Researcher: The target is a type II toxin-antitoxin system PemK/MazF family toxin from Planctomycetota: MPSTTTCKTGDVVLVRFPFTDLTTHKRRPVLVVSPNEFSARHGDIVIVPLTSRAQGREFQLDKWREAGLINPTWLKALIATVAESLVEKRLGSLHPKDEGKVASVLGTLIEAKFIG

The starting antibody Fv, with its heavy chain (HC) and light chain (LC) each numbered sequentially, is: VH: QVQLVESGGGSVQPGRSLRLSCEASGFSISGYVMHWVRQPPGKGLEWVSSINMYGDVTAYADSVKGRFTISRDNARNSLYLQMNSLRLEDTAFYYCAKLLLRYSPSGRARDYWGQGTLVTVSS VL: QSVLTQPPSASGTPGQRVTISCSGSSSDFEDYLIYWYQQLPGTAPKLLIYRNNNRPSGVPDRFSGSRSGTSASLAISGLRSEDEADYYCAASDKYDANDLVFGTGTKVTVL

Predicted structure:
């Protein structure tokens, strides 16, 4: 359906989070790291948030422009699951040259023995 | 040295189609989001459509959604607007533009606009 | 983003300061970056201010942008006859370079 955003692995998307008061939403760009079949089965996506607030160099996307972002952008060292229905729009896709940085960040968040 | 040149405008009856072209020189469009902006004669500016550097993310003003299709050919350094089911209210000058909407380090922040091509829809 | 409202006209004498407002109607206004364009008669628009308050190279510092709440302003200090033009604000999503809305436009007259 054209009006429903279907997210794919590597998509850079804008998500809307409700505030704790449930009357306002905060918009945040995120990277989809879940497999396509996860989204299809669960209606959820696993994401790494993106920020324009400078972090360490190892978190900085080299190709943020090519990914559809408007500022120099860093990965946050954080992983979350969100409902796909919270996705507002797709901004672009992660550039292949930045995949190694994403893999490194995820490796700091998940112990290797828990990955199959 | 940078130039954007629109073509393909003209007079047509309502319900017909036109295809606008924009040829860029002096820079490569492949690194940029490109835009169409229109201006009815004697009236204000209206954003029409945009397309990202790869052509896989597009956006349209509500007034043209479903009727207009933006596309690009980076190898030919060209931007296009296919306008179907034209209406009287589509009459305007159509500008091709590279807009400065992303962060740019100091000194070289510029937008680029063509001179426009006139589309007139009248019976 | 729904509508960016500007006064239809503004005027001043040479040397005076002219201010043009640009008003959004939504609490989402803080999610946008504001741009200002000058359009001289018979020409394409020209960028004066990008991302709220930045001047491109070649734009005189007598042009300045500011914003507060759901409103933004362009100020032209030291008004000159060549400043007689139409001025448009525009709003772009601070996360998405594929989204843009123009304001209603203001004709500036130099008396």
């Amino acid at each position: 359906m054209p009006s429903t955003t279907t997210c794919k692995t590597g998509d850079v998307v804008l998500v809307r989070f409700p505030f704790t008061d449930l009357t306002t939403h905060k918009r945040r760009p995120v990277l989809v790291v879940s497999p396509n079949e996860f989204s299809a089965r669960h209606g959820d996506i696993v994401i790494v948030p993106l920020t324009s607030r400078a972090q360490g160099r190892e978190f900085q996307l080299d190709k943020w422009r090519e990914a559809g972002l408007i500022n120099p952008t860093w990965l946050k060292a954080l992983i979350a699951t969100v409902a796909e229905s919270l996705v507002e729009k797709r901004l672009g896709s992660l550039h292949p040259k930045d995949e190694g940085k994403v893999a490194s960040v995820l490796g700091t968040l998940i112990e290797a023995k828990f990955i199959g | 040295q940078v130039q954007l040149v629109e073509s393909g405008g003209g007079s047509v009856q309502p319900g017909r189609s036109l295809r606008l072209s924009c040829e860029a020189s002096g820079f490569s469009i492949s690194g940029y989001v490109m835009h169409w902006v229109r201006q009815p004669p004697g009236k204000g500016l209206e954003w029409v459509s945009s397309i990202n550097m790869y052509g896989d993310v597009t956006a349209y003003a509500d007034s043209v959604k479903g009727r207009f299709t933006i596309s690009r050919d980076n190898a030919r350094n060209s931007l296009y607007l296919q306008m179907n089911s034209l209406r009287l209210e589509d009459t305007a000058f159509y500008y091709c533009a590279k807009l400065l909407l992303r962060y740019s380090p100091s000194g070289r922040a510029r937008d680029y606009w063509g001179q426009g091509t006139l589309v007139t829809v009248s019976s | 983003q729904s509508v960016l409202t500007q006064p239809p006209s503004a005027s001043g004498t040479p040397g005076q300061r002219v201010t043009i407002s640009c008003s959004g109607s939504s609490s989402d206004f803080e999610d946008y970056l504001i741009y200002w364009y000058q359009q001289l008669p018979g020409t394409a628009p020209k960028l004066l201010i990008y991302r709220n308050n930045n001047r491109p190279s070649g734009v005189p510092d007598r042009f300045s942008g500011s914003r507060s709440g759901t409103s933004a302003s362009l100020a032209i200090s030291g008004l000159r006859s060549e400043d007689e033009a139409d001025y448009y604000c525009a709003a772009s999503d601070k996360y998405d370079a594929n989204d843009l809305v123009f304001g209603t436009g203001t004709k500036v007259t130099v008396l």

Modeller: Every structure and every effect on binding here comes from computational prediction, not measurement.

Researcher: What does LC L33H do in CDR-L1?

Modeller: Predicted affinity stays about the same. Neither leucine nor histidine makes a stable contact with the target, so the more polar side chain appears to have nothing to gain or lose. The starting design remains the template.

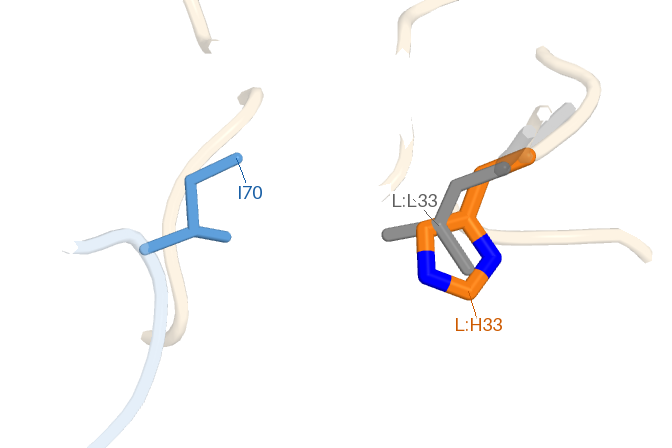
LC L33H is shown with target Ile70, with the old side chain in gray, the new one in orange and the target in blue. These views use one predicted model apiece and draw its polar contacts as dashes; some don't hold up in repeat predictions, and the text doesn't count them.

Researcher: And removing a charge from CDR-L3 with LC D99V?

Modeller: There is no real change in predicted affinity. LC Asp99 forms a salt bridge with target Lys89, while valine has no lasting contact. The bridge seems dispensable, perhaps because LC Asp96 pairs with the same lysine. The template keeps its aspartate.

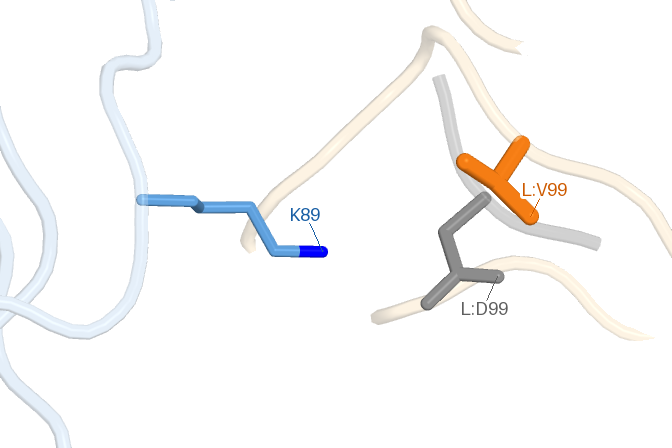
LC D99V is shown with target Lys89.

Researcher: What about its neighbour, LC N98Y?

Modeller: Predicted affinity increases. The asparagine has no consistent partner, whereas tyrosine lies against target Leu91 and hydrogen bonds to its backbone. That longer reach apparently outweighs two losses: the hydrogen bond from LC Tyr95 to the target Arg27 backbone, and the salt bridge from LC Asp99 to target Lys89. This mutant becomes the template.

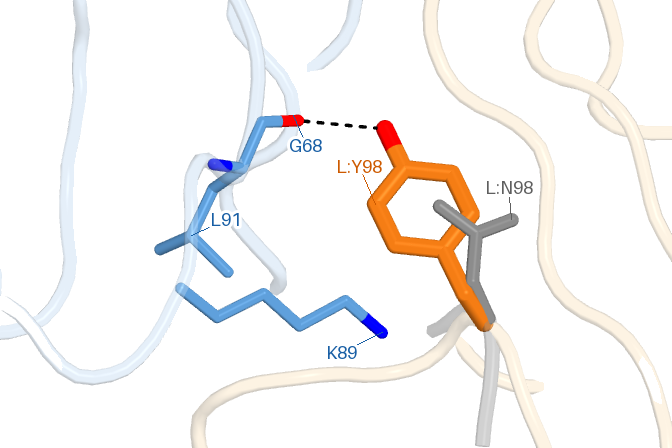
LC N98Y is shown with target Gly68, Lys89 and Leu91.

Researcher: How does HC R102Q fare in CDR-H3?

Modeller: It increases predicted affinity. In the template, arginine hydrogen bonds to the target backbone at Gly68 and Leu69 and rests against Ile70. Glutamine bonds to the backbone of target Arg65 and Leu69 and lies against Arg65 and Ile70. A neutral amide may suit this spot because it offers hydrogen bonds without bringing positive charge near target Arg65.

The two interactions lost with LC N98Y also return, although LC Asp96 loses contact with target Leu91. The substitution is carried forward.

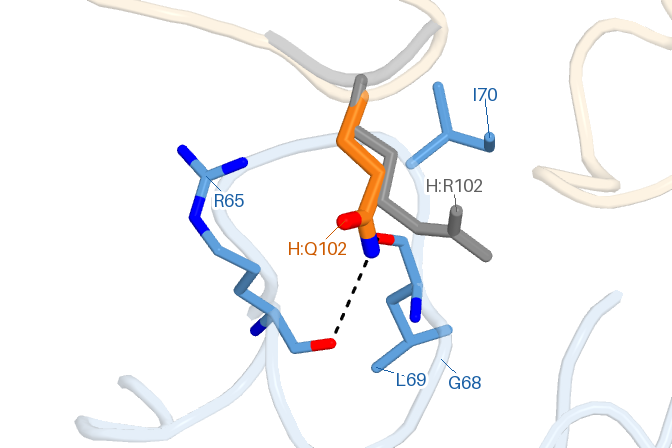
HC R102Q is shown with target Arg65, Gly68, Leu69 and Ile70.

Researcher: What happens with a large aromatic in CDR-L3, LC D96W?

Modeller: Predicted affinity holds level. Tryptophan still touches target Lys89 and adds Leu91, while LC Ala97 settles against target Ile70. However, the salt bridges from LC Asp96 and Asp99 to target Lys89 both disappear. The added packing may offset the lost charge pairing, and the template stays as it is.

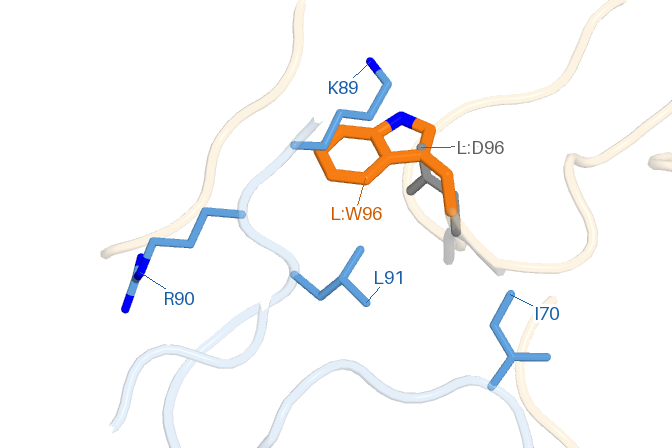
LC D96W is shown with target Ile70, Lys89, Arg90 and Leu91.

Researcher: And LC N54K, in CDR-L2?

Modeller: This leaves predicted affinity essentially unchanged. Neither asparagine nor lysine engages the target consistently, so the new charge has no evident partner. The substitution is not kept.

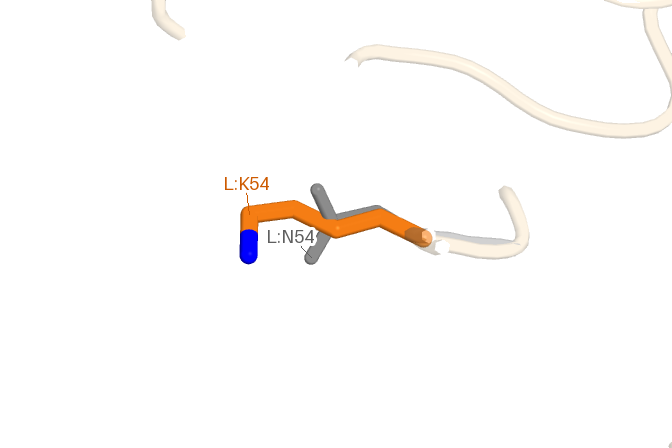
LC N54K is shown with no target residue close enough to draw.

Researcher: What does LC A97P do to CDR-L3?

Modeller: It brings an increase in predicted affinity. Alanine only grazes target Ile70, while the proline ring fits against both Gly68 and Ile70. HC Gln102 gives up its own contact with that isoleucine. The fuller packing from the light chain probably helps, and proline may also steady the loop by restricting its backbone. LC Pro97 joins the template.

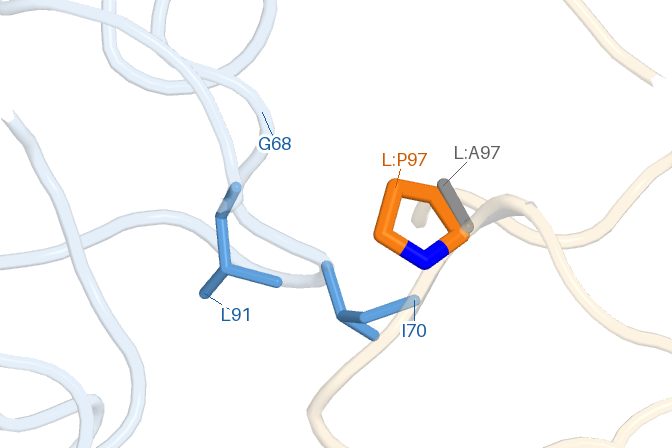
LC A97P is shown with target Gly68, Ile70 and Leu91.

Researcher: How about LC Y98F, which keeps the ring without its hydroxyl?

Modeller: Predicted affinity decreases sharply. Phenylalanine cannot make tyrosine's hydrogen bond to the target Leu91 backbone, and it merely brushes Lys89 and Leu91. Target Arg27 also loses its salt bridge with LC Asp31 and its backbone hydrogen bond with LC Tyr95. The hydroxyl seems to hold the ring in place, and perhaps the surrounding loops too. Tyrosine stays.

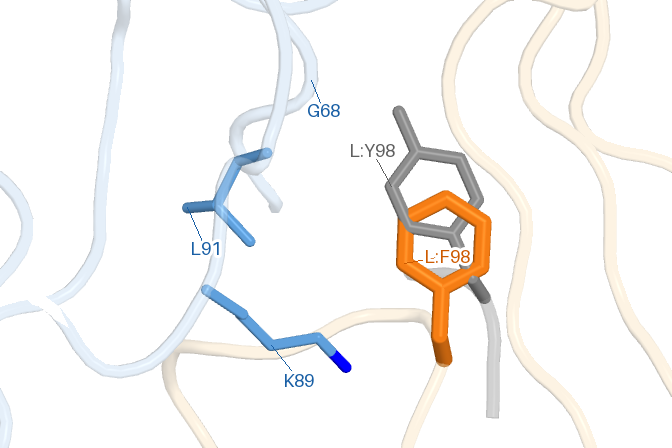
LC Y98F is shown with target Gly68, Lys89 and Leu91.

Researcher: What comes of HC Y103Q in CDR-H3?

Modeller: Predicted affinity is much the same. HC Tyr103 lies against target Trp64 and Pro72, and its main chain hydrogen bonds to target Arg65 and the Ile70 backbone. Glutamine retains all of this except the Trp64 contact, and the HC Gly31 backbone gains a bond to target Arg65. The ring appears optional, though the template retains it.

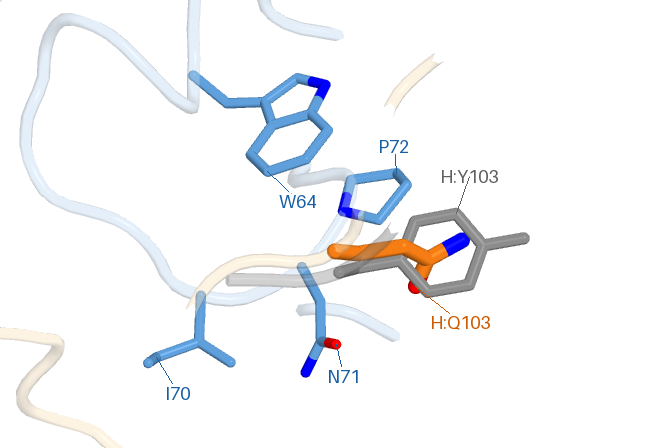
HC Y103Q is shown with target Trp64, Ile70, Asn71 and Pro72.

Researcher: And a positive charge there, HC Y103K?

Modeller: Again, predicted affinity hardly moves. Lysine preserves the main-chain bonds and the contact with target Pro72, but not Trp64. HC Gly31, Tyr32 and Pro105 pick up contacts with target Arg65, while LC Arg51 loses its hydrogen bond to the target Ile70 backbone. These exchanges bring no evident net benefit, so the template is unchanged.

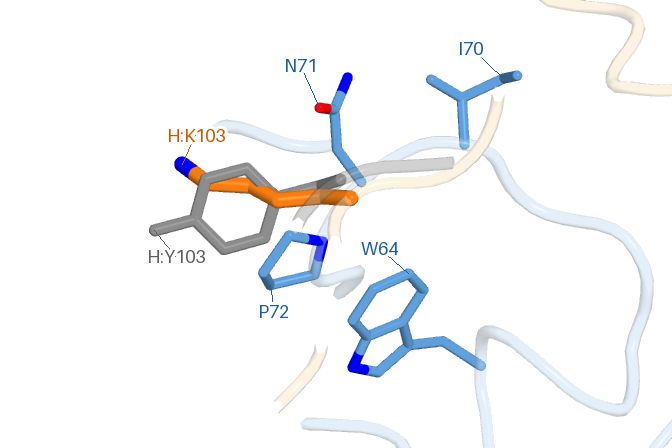
HC Y103K is shown with target Trp64, Ile70, Asn71 and Pro72.

Researcher: What does a larger ring do in CDR-L3, with LC Y95W?

Modeller: It decreases predicted affinity. Tyrosine nestles against target Leu14, Arg27 and Pro29. Tryptophan keeps Leu14, Pro29 and the hydrogen bond to the Arg27 backbone, but trades packing against Arg27 for target Ser52.

Three other links go: LC Asp31 to target Arg27, LC Arg51 to target Ile70, and HC Met53 to target Arg65. The bulkier ring may shift how the antibody sits, and the template keeps tyrosine.

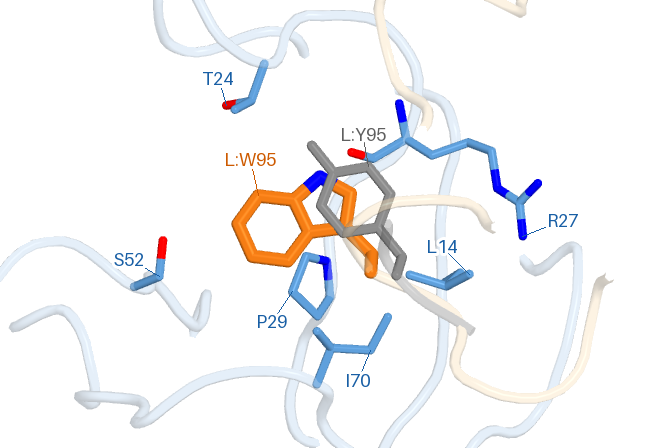
LC Y95W is shown with target Leu14, Thr24, Arg27, Pro29, Ser52 and Ile70.

Researcher: How does HC Q102Y compare with the template?

Modeller: Its predicted affinity decreases. Tyrosine rests against target Arg65 and Ile70 but lacks glutamine's hydrogen bonds to the Arg65 and Leu69 backbone. Next door, HC Tyr103 loses its contact with target Trp64 and its bond to Arg65, and LC Arg51 lets go of target Ile70. A new bond from HC Gly31 to target Arg65 apparently cannot compensate. Glutamine remains.

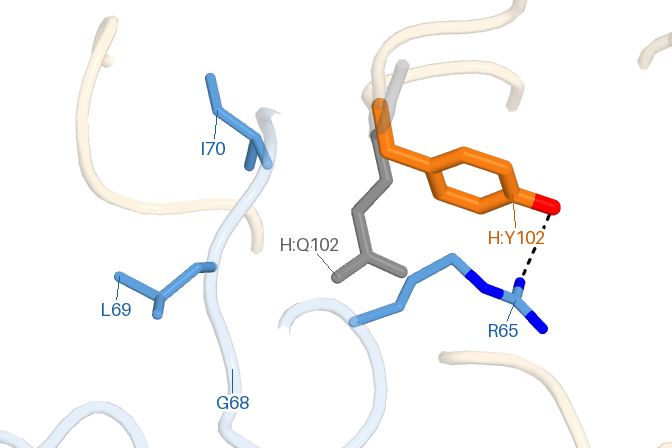
HC Q102Y is shown with target Arg65, Gly68, Leu69 and Ile70.

Researcher: What about HC V57W, in CDR-H2?

Modeller: The result is a large decrease in predicted affinity. Valine only skims target Arg90, Leu91 and Gly92, whereas tryptophan presses against them, and HC Gln102 gains a hydrogen bond to target Arg65. But LC Tyr98 loses both its packing and its hydrogen bond at target Leu91. Tryptophan probably crowds out a more valuable interaction, which agrees with LC Y98F. Valine is retained.

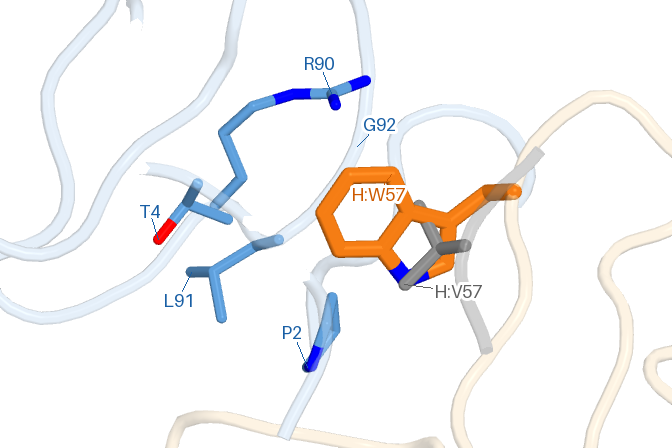
HC V57W is shown with target Pro2, Thr4, Arg90, Leu91 and Gly92.

Researcher: What is the effect of HC Y103R?

Modeller: Predicted affinity is about level with the template, which keeps tyrosine. Arginine loses target Trp64 but holds Pro72 and the main-chain bonds. HC Gly31 gains a bond to target Arg65 as LC Arg51 loses one to target Ile70. Together with glutamine and lysine, this suggests that the backbone matters more here than the choice among long side chains.

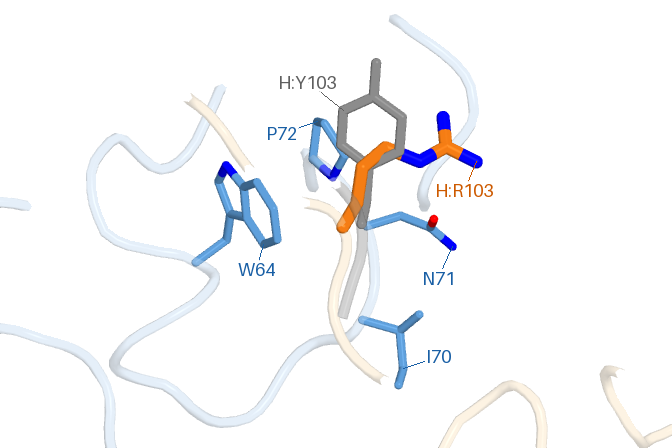
HC Y103R is shown with target Trp64, Ile70, Asn71 and Pro72.

Researcher: And LC N54K, now that the template contains LC Pro97?

Modeller: Predicted affinity shows no appreciable change in this background either. Both residues still lack a steady partner on the target, and asparagine stays.

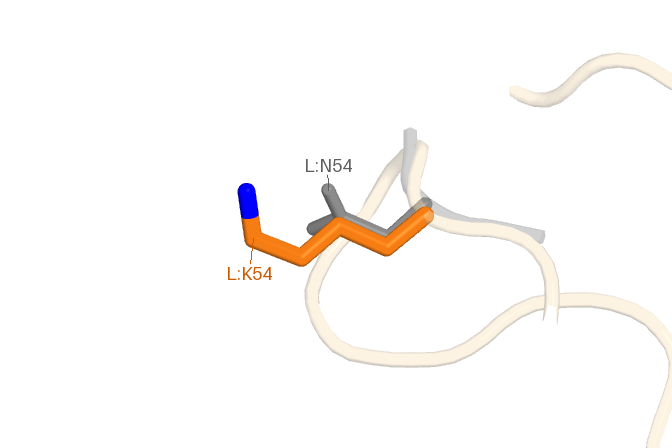
LC N54K is shown without target residues, as none is near enough to draw.

Researcher: What happens when LC D96N swaps an acid for an amide?

Modeller: The mutant has roughly unchanged predicted affinity. Asparagine still lies against target Lys89 but cannot form a salt bridge. LC Asp99 loses its bridge too, and LC Arg51 loses its bond to target Ile70. With no added packing to compensate, this suggests that charge pairing with that lysine contributes little. The substitution is not adopted.

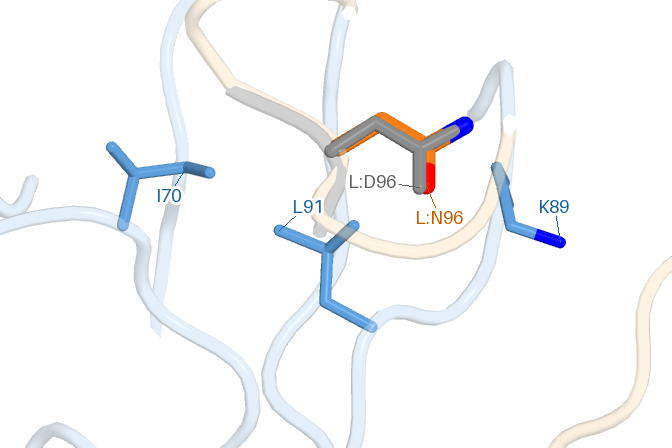
LC D96N is shown with target Ile70, Lys89 and Leu91.

Researcher: How does HC M53K fare in CDR-H2?

Modeller: Predicted affinity decreases greatly. Methionine lies against target Arg65 and Glu66. Lysine keeps the Glu66 contact and adds a salt bridge to it, but leaves Arg65. Farther away, the links from LC Asp31 to target Arg27 and from LC Arg51 to target Ile70 disappear. Placing a positive charge near target Arg65, and shielding it from water, may cost more than the new bridge returns. Methionine stays.

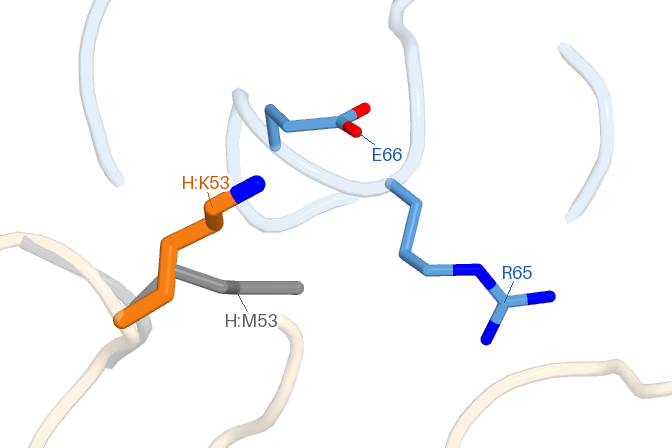
HC M53K is shown with target Arg65 and Glu66.

Researcher: Which design is best overall?

Modeller: It is the template carrying LC N98Y, HC R102Q and LC A97P. Its predicted affinity increases greatly over the start, and its interface is modelled with confidence. Its sequence is: VH: QVQLVESGGGSVQPGRSLRLSCEASGFSISGYVMHWVRQPPGKGLEWVSSINMYGDVTAYADSVKGRFTISRDNARNSLYLQMNSLRLEDTAFYYCAKLLLQYSPSGRARDYWGQGTLVTVSS VL: QSVLTQPPSASGTPGQRVTISCSGSSSDFEDYLIYWYQQLPGTAPKLLIYRNNNRPSGVPDRFSGSRSGTSASLAISGLRSEDEADYYCAASDKYDPYDLVFGTGTKVTVL

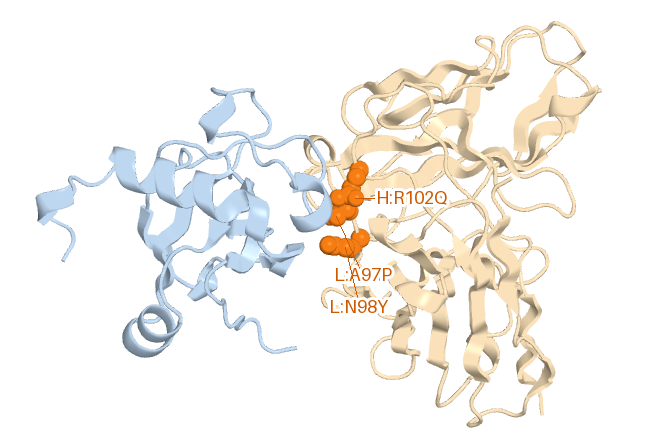
The whole final complex is shown with the target in pale blue, the antibody in pale orange, and the side chains from LC N98Y, HC R102Q and LC A97P as orange spheres.

Researcher: So what does this target want from a binder?

Modeller: The predictions favor hydrogen bonds to the target's backbone, supported by close packing. That means tyrosine at LC 98 with its hydroxyl reaching target Leu91, a neutral glutamine at HC 102 for target Arg65 and Leu69, and a compact proline at LC 97 against target Gly68 and Ile70. They also favor keeping LC Tyr95 against target Leu14, Arg27 and Pro29, and the uncharged HC Met53 beside target Arg65 and Glu66.

HC 103 accepts several long side chains, with its main-chain bonds intact. LC 33 and 54 tolerate the substitutions tried, and the salt bridges to target Lys89 look optional. The bridges from LC Asp31 and Asp93 to target Arg27, and from HC Asp56 to target Arg90, belong to the final interface, though no mutant isolates their value.

The predictions disfavor phenylalanine at LC 98, tyrosine at HC 102, lysine at HC 53, and tryptophan at HC 57 or LC 95. On this surface, extra bulk or a new salt bridge is not expected to help if it disturbs the contacts that already seat the loops.